# Side-chain swaps in a nanobody against nucleoside 2-deoxyribosyltransferase

Nucleoside 2-deoxyribosyltransferase is an enzyme that moves deoxyribose between nucleobases. The site of interest is a largely hydrophobic strand near its C-terminus, together with neighbouring helices and loops.

Target sequence: MTKIYLSGPMTGYPESNYPAFQKATNELRDAGHIVYSPHEFMPAGKPTVDQLRKAFAAYCKFICEEAEAIVLLPGWENSLGVSAELALAKNCQLEIIFYTGN

Starting nanobody: QVQLVESGGALVQPGGSLRLSCAASGFPFVTNIERWYRQAPGKEREWVAGINLLDGDTKYEDSVKGRFTISRDDARNTVYLQMNSLKPEDTAVYYCAKKVLGKGKPVEWYWGQGTQVTVSS

Numbering runs sequentially along each chain, not by an antibody scheme. All structures and binding changes here come from computer prediction rather than lab measurement.

The nanobody's first binding loop, CDR1, follows the target from Ile96 to Thr100. CDR2 sits by target Trp76, and CDR3 reaches from target Glu95 to Ala31 and His33. Each trial makes swaps in the best nanobody so far, called the template.

## Trial 1: phenylalanine 27 to glutamine, phenylalanine 29 to leucine, lysine 99 to arginine, lysine 103 to tyrosine

Q: Could you tell me whether these swaps improve predicted affinity?

A: No, predicted affinity drops sharply, and they are discarded. In the template, binder Phe29 nestles among target Glu27, Leu28, Val71, Ile97 and Tyr99, while binder Lys99 forms a salt bridge with target Glu95. Leucine may underfill that pocket, but the variant cannot be placed reliably, so no single swap takes the blame.

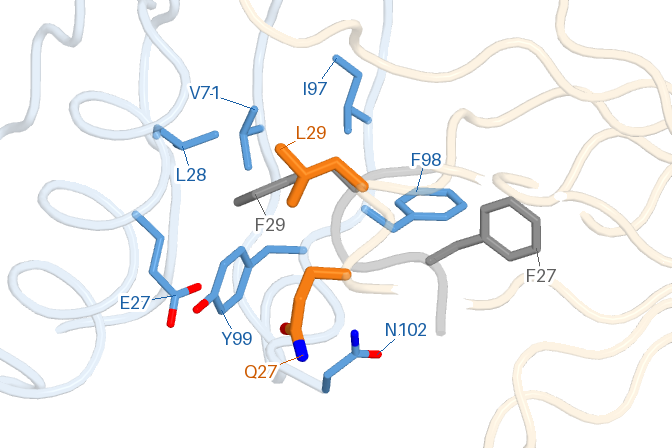
Phenylalanine 29 to leucine and phenylalanine 27 to glutamine, with old side chains gray, new ones orange, and target residues including Leu28, Ile97 and Tyr99 blue. Here and below, any dashes link polar atoms that lie close in one sampled model; some don't hold up in repeat predictions, and the text doesn't count them.

## Trial 2: glycine 104 to asparagine

Q: Does asparagine at 104 make this a weaker binder?

A: No, predicted binding is about unchanged, and the template stays. Binder Gly104 hydrogen-bonds to target Met1 and Ala31, backbone to backbone. Asparagine keeps only the Ala31 link, suggesting that the other is dispensable.

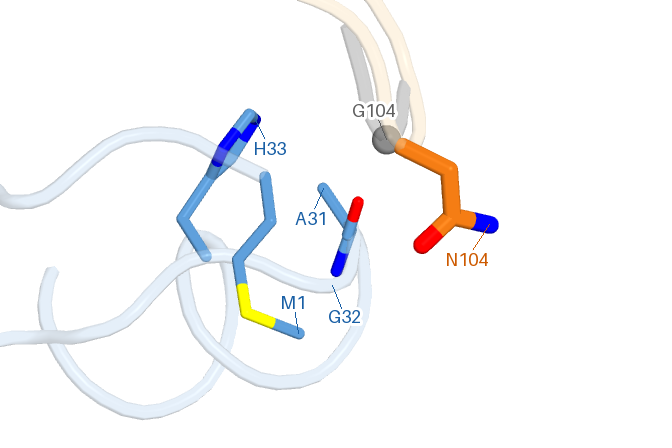
Glycine 104 to asparagine, beside target Met1 and Ala31.

## Trial 3: phenylalanine 29 to arginine, asparagine 32 to valine, leucine 54 to glutamine, glycine 102 to histidine

Q: I'm curious: do these swaps leave the target more firmly bound?

A: No, far less firmly in the prediction, so none is kept. No dependable arrangement emerges for this complex. Binder Phe29 and Leu54 ordinarily cover hydrophobic surface, the latter at target Trp76, Ile96 and Phe98. Charged or polar replacements plausibly suit it poorly, though the other swaps could disturb backbone bonds to target Ile96 and His33.

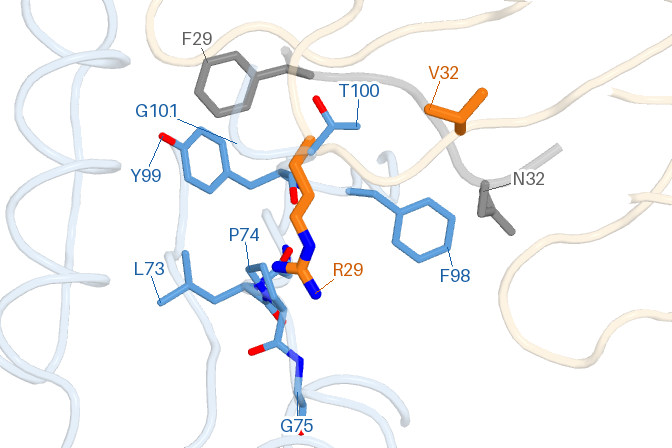
Phenylalanine 29 to arginine and asparagine 32 to valine, overlaid on the template's pose near target Leu72, Phe98 and Tyr99.

## Trial 4: leucine 54 to phenylalanine, lysine 103 to proline

Q: Does this pair improve affinity for the target?

A: No, computed affinity drops, and the template stands. Binder Phe54 still meets target Trp76 and Phe98 but loses leucine's contact with Ile96, perhaps because a flat ring fits less well. Binder position 103 only grazes target Ala31 either way.

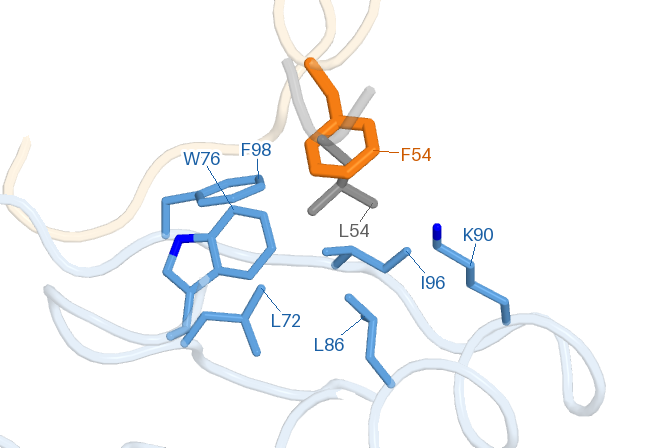
Leucine 54 to phenylalanine, among target Trp76, Ile96 and Phe98.

## Trial 5: lysine 103 to proline, lysine 105 to arginine

Q: Do these CDR3 swaps weaken the binder?

A: No, it is predicted to be stronger, and both enter the template. Binder Pro103 now brushes target His33 as well as Ala31, while Arg105, like the lysine before it, skims target Met1, Thr2 and His33. Such faint contacts don't explain the gain. Proline's presence here does make Phe54 the likelier problem in trial 4.

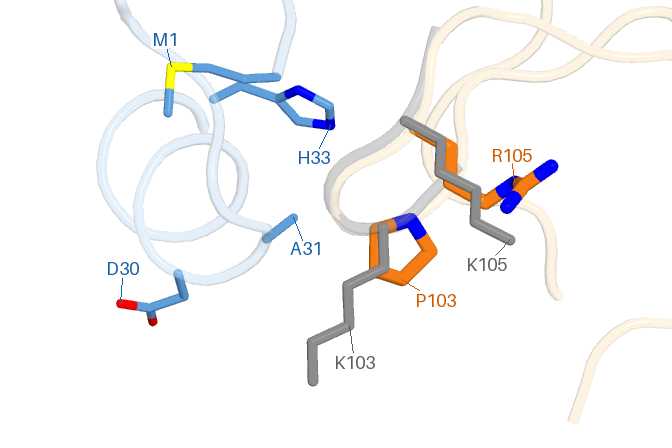
Lysine 105 to arginine and lysine 103 to proline, near target Met1, Ala31 and His33.

## Trial 6: proline 28 to leucine, glycine 102 to phenylalanine

Q: Is the target held more firmly with this pair than by the template?

A: No, much less firmly as modelled, and both are dropped. Binder Leu28 adds contact with target Tyr99, binder Pro103 settles against target Ala31, and the backbone bonds to target Thr100 and His33 survive. The contacts leave this loss unexplained.

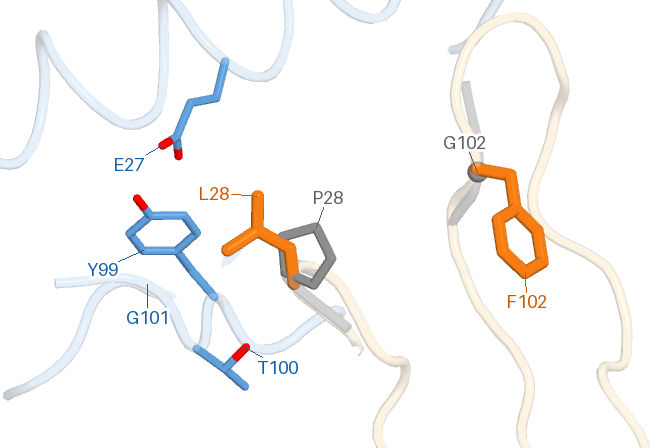
Proline 28 to leucine and glycine 102 to phenylalanine, with target Tyr99 and Thr100.

## Trial 7: glycine 104 to aspartate

Q: Can you tell me whether aspartate at 104 improves affinity?

A: No, predicted affinity falls, so glycine stays. The backbone bonds to target Met1 and Ala31 remain. Since the similarly sized asparagine is tolerated, the negative charge may be the trouble.

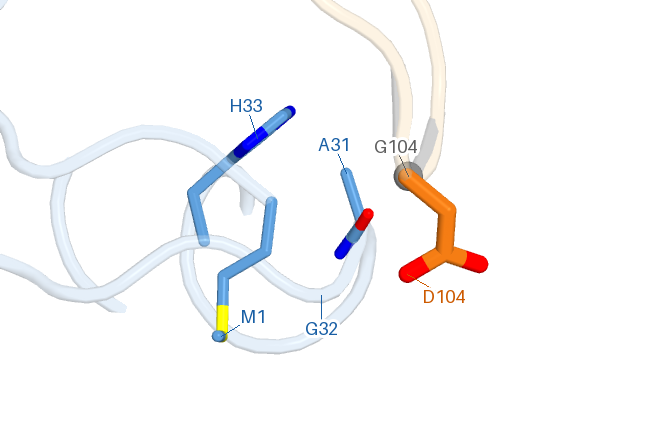
Glycine 104 to aspartate, beside target Met1 and Ala31.

## Trial 8: proline 28 to leucine, proline 103 to lysine, glycine 104 to asparagine, valine 107 to proline

Q: Does this combination make a weaker binder?

A: No, a stronger one by prediction, and it becomes the template. Binder Leu28 reaches target Tyr99 while keeping its bonds to Thr100, and the restored Lys103 rests against target Ala31. Binder Asn104 gives up the bond to target Met1, and Pro107 takes valine's place against target Glu95. The added packing may help, but no swap is isolated. With Leu28 acceptable here, suspicion for trial 6 falls on Phe102.

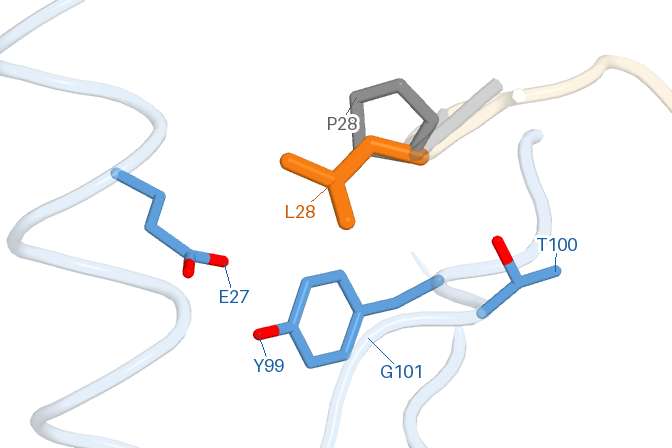
Proline 28 to leucine, near target Tyr99 and Thr100.

## Trial 9: leucine 28 to proline, asparagine 32 to serine, lysine 103 to proline, proline 107 to valine

Q: I wonder, do these swaps give a firmer hold?

A: No, the computed hold is far looser, and the template stays. Packing against target Tyr99 disappears and contact with Ala31 fades. Binder Ser32 keeps the backbone bond to target Ile96 but no longer nestles against it. The other swaps restore earlier residues, making serine a suspect, though the reversals may also cost something.

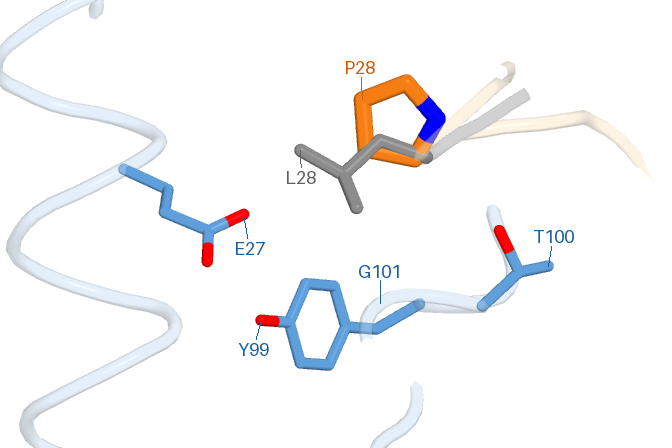
Leucine 28 to proline, near target Tyr99 and Thr100.

## Trial 10: lysine 99 to phenylalanine

Q: Does phenylalanine at 99 improve affinity?

A: No, predicted affinity plunges, so lysine stays. The ring still touches target Glu95 but cannot form lysine's salt bridge, probably leaving that acid poorly compensated. Binder Asn32 and Pro107 also lose their packing against target Ile96 and Glu95, respectively.

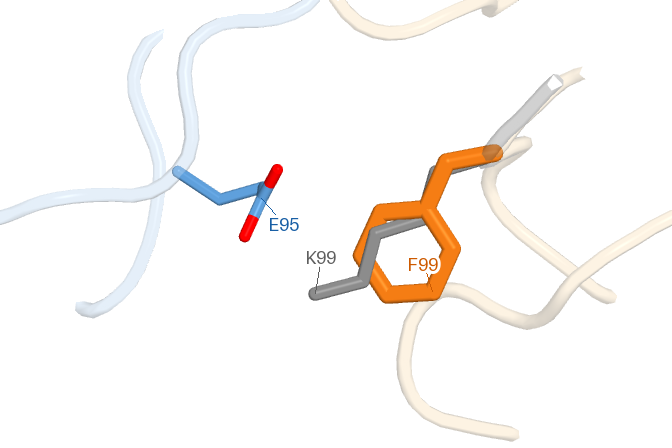
Lysine 99 to phenylalanine, facing target Glu95.

## Trial 11: leucine 54 to tryptophan, leucine 101 to tyrosine

Q: Do these aromatic swaps weaken binding?

A: Yes, predicted binding is far weaker, and neither is kept. Binder Leu54 now fits among target Trp76, Leu86, Lys90 and Phe98, and binder Leu101 lies against target His33 and Ile97. Bigger rings may crowd either spot, but the variant's placement is too uncertain to tell.

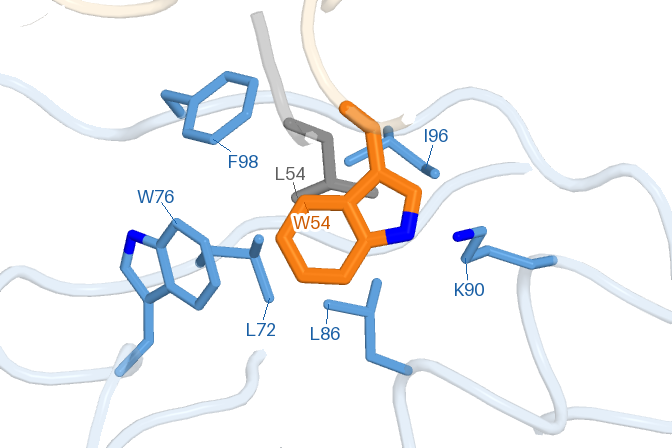
Leucine 54 to tryptophan, with target Trp76, Leu86, Lys90 and Phe98.

## Trial 12: proline 107 to lysine

Q: Does lysine at 107 leave the target more firmly bound?

A: No, far less firmly as modelled, so proline stays. Binder Lys107 keeps the contact with target Glu95 and adds a salt bridge, but binder Lys99 loses its own. The lysines may compete from these positions, and removing proline may also loosen the loop.

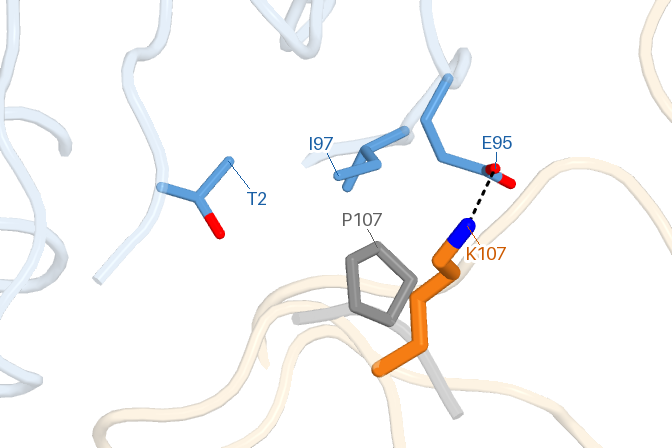
Proline 107 to lysine, near target Thr2, Glu95 and Ile97.

## Trial 13: asparagine 32 to leucine

Q: Could leucine at 32 improve affinity?

A: No, computed affinity drops steeply, and asparagine stays. Leucine preserves the backbone bond to target Ile96 and the packing against Ile96 and Phe98, although binder Leu54 slips away from target Lys90. That hardly explains so large a loss, but with trial 9 it suggests that asparagine's particular shape and polarity matter.

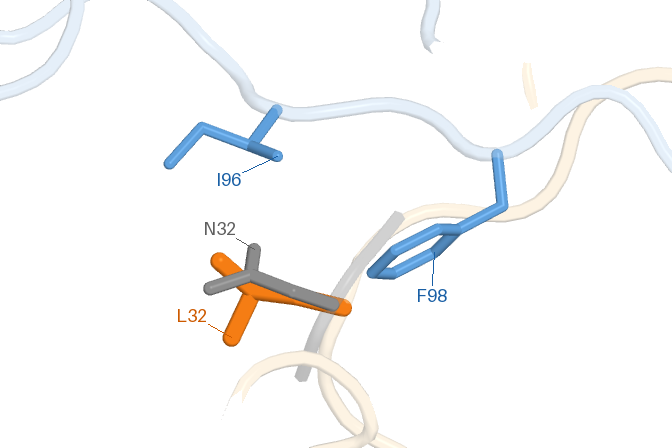
Asparagine 32 to leucine, beside target Ile96 and Phe98.

## Trial 14: valine 30 to leucine, leucine 101 to valine

Q: Does this exchange make the nanobody a weaker binder?

A: Yes, far weaker in the prediction, and it is discarded. Binder Leu30 retains the backbone bond to target Phe98 but loses valine's packing there. The shorter Val101 still reaches target His33 and Ile97. Either swap could be responsible, and hydrophobicity alone seems insufficient without the matching shape.

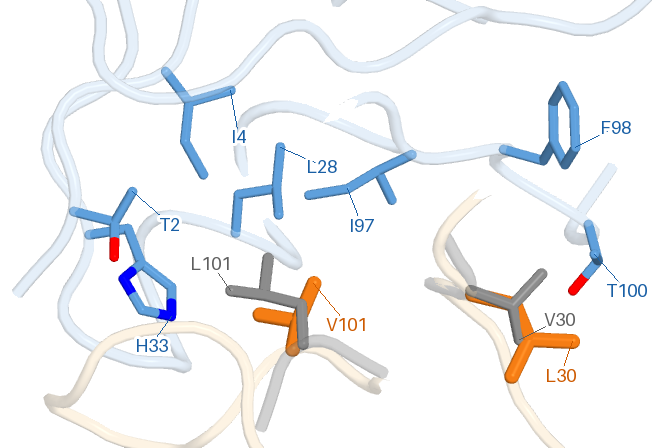
Leucine 101 to valine and valine 30 to leucine, with target His33, Ile97 and Phe98.

## Trial 15: proline 106 to glutamine, proline 107 to leucine

Q: I'm curious: does replacing these prolines tighten the hold?

A: No, the predicted hold is looser, so both prolines stay. Binder position 106 still just brushes target Thr2, and 107 still leans on target Glu95. The contacts offer no explanation, though losing proline's rigidity could matter.

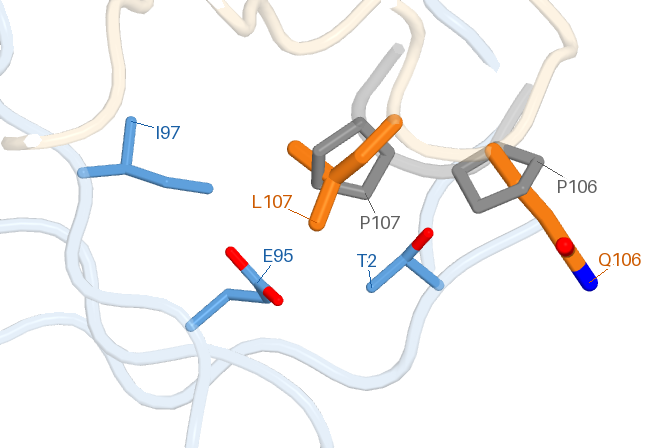
Proline 107 to leucine and proline 106 to glutamine, near target Thr2 and Glu95.

## Trial 16: isoleucine 33 to lysine

Q: Could you tell me whether lysine at 33 improves affinity?

A: Yes, predicted affinity improves, and the swap joins the template. Binder Ile33 has no consistent target contact, whereas Lys33 forms a salt bridge with target Glu95. Unlike in trial 12, binder Lys99 keeps its own bridge. The added charge pairing plausibly outweighs binder Asn32's lost packing against target Ile96.

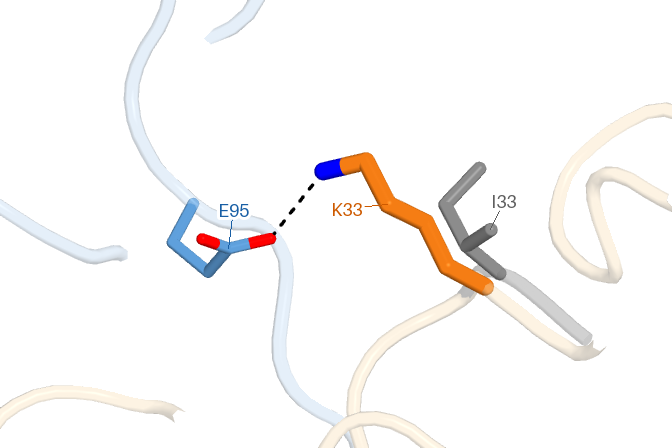
Isoleucine 33 to lysine, facing target Glu95.

## Trial 17: lysine 33 to glutamate, lysine 99 to asparagine

Q: Does replacing these lysines weaken the binder?

A: Yes, modelled binding is much weaker, so both lysines stay. The salt bridges to target Glu95 vanish: binder Glu33 makes no lasting contact and may be repelled, while Asn99 scarcely reaches the acid. Contacts also shift in CDR2, and CDR3 trades target Ala31 for Met1. Lost charge pairing is the likeliest cause.

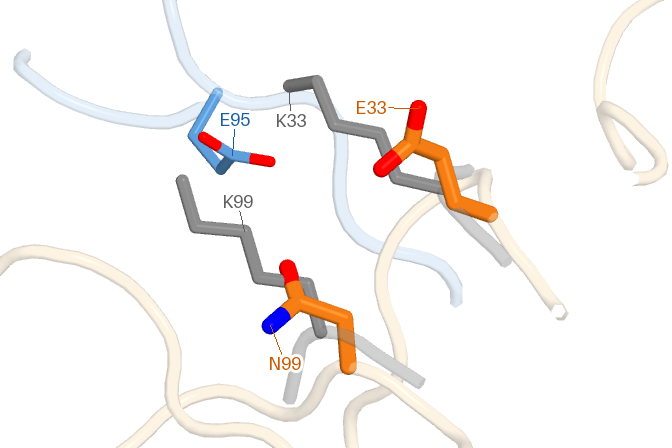
Lysine 99 to asparagine and lysine 33 to glutamate, with target Glu95.

## Trial 18: lysine 99 to tyrosine

Q: Does tyrosine at 99 hold the target more firmly than the template does?

A: No, less firmly by prediction, and lysine stays. Tyrosine lies against target Glu95 without a salt bridge, and binder Pro107 loses its contact there. The setback is smaller than phenylalanine's, perhaps because binder Lys33 now partners the acid, though tyrosine is also more polar.

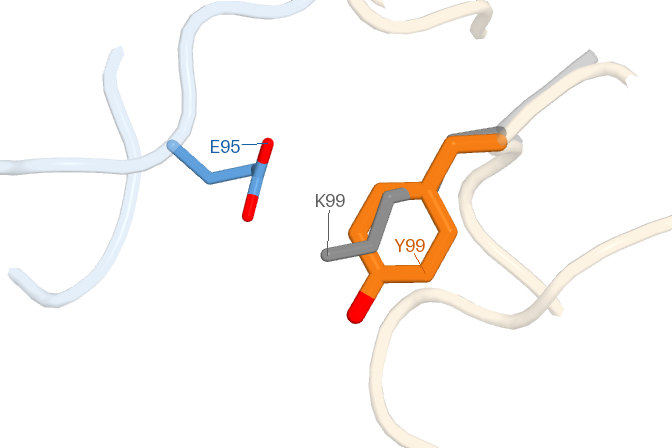
Lysine 99 to tyrosine, facing target Glu95.

## What this target wants

The best design is the template from trial 16, predicted to bind far better than the start. It carries proline 28 to leucine, isoleucine 33 to lysine, glycine 104 to asparagine, lysine 105 to arginine and valine 107 to proline.

Final nanobody: QVQLVESGGALVQPGGSLRLSCAASGFLFVTNKERWYRQAPGKEREWVAGINLLDGDTKYEDSVKGRFTISRDDARNTVYLQMNSLKPEDTAVYYCAKKVLGKNRPPEWYWGQGTQVTVSS

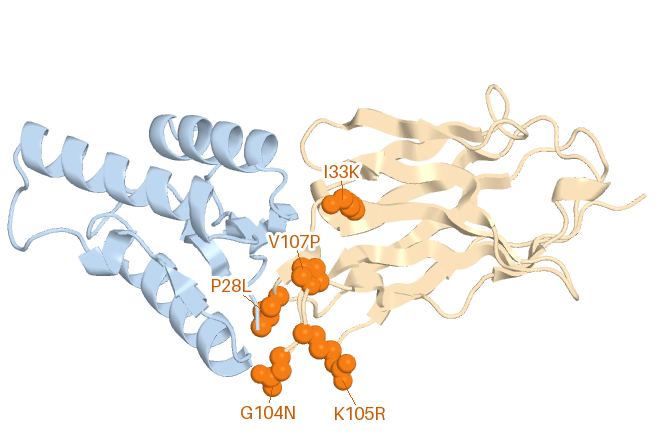
The final complex, with the target pale blue, the binder pale orange and side chains that differ from the start as orange spheres.

The predictions favor a CDR1 whose backbone, at positions 28, 30 and 32, pairs with target Thr100, Phe98 and Ile96. Around it they favor closely fitted hydrophobic side chains: binder Phe29 in the pocket by target Val71 and Tyr99, Val30 against target Phe98, Leu54 by target Trp76, and Leu101 against target His33 and Ile97. These hydrophobic positions change only alongside others, so their individual importance is inferred.

Single swaps give clearer support for asparagine at binder position 32 and for lysines at 33 and 99, where both can pair with target Glu95. The predictions also favor proline at 107 and, more tentatively, glycine at 102. They argue against aromatic rings at 99 and probably 54, aspartate at 104, and any new lysine that takes over an existing salt bridge instead of adding to it.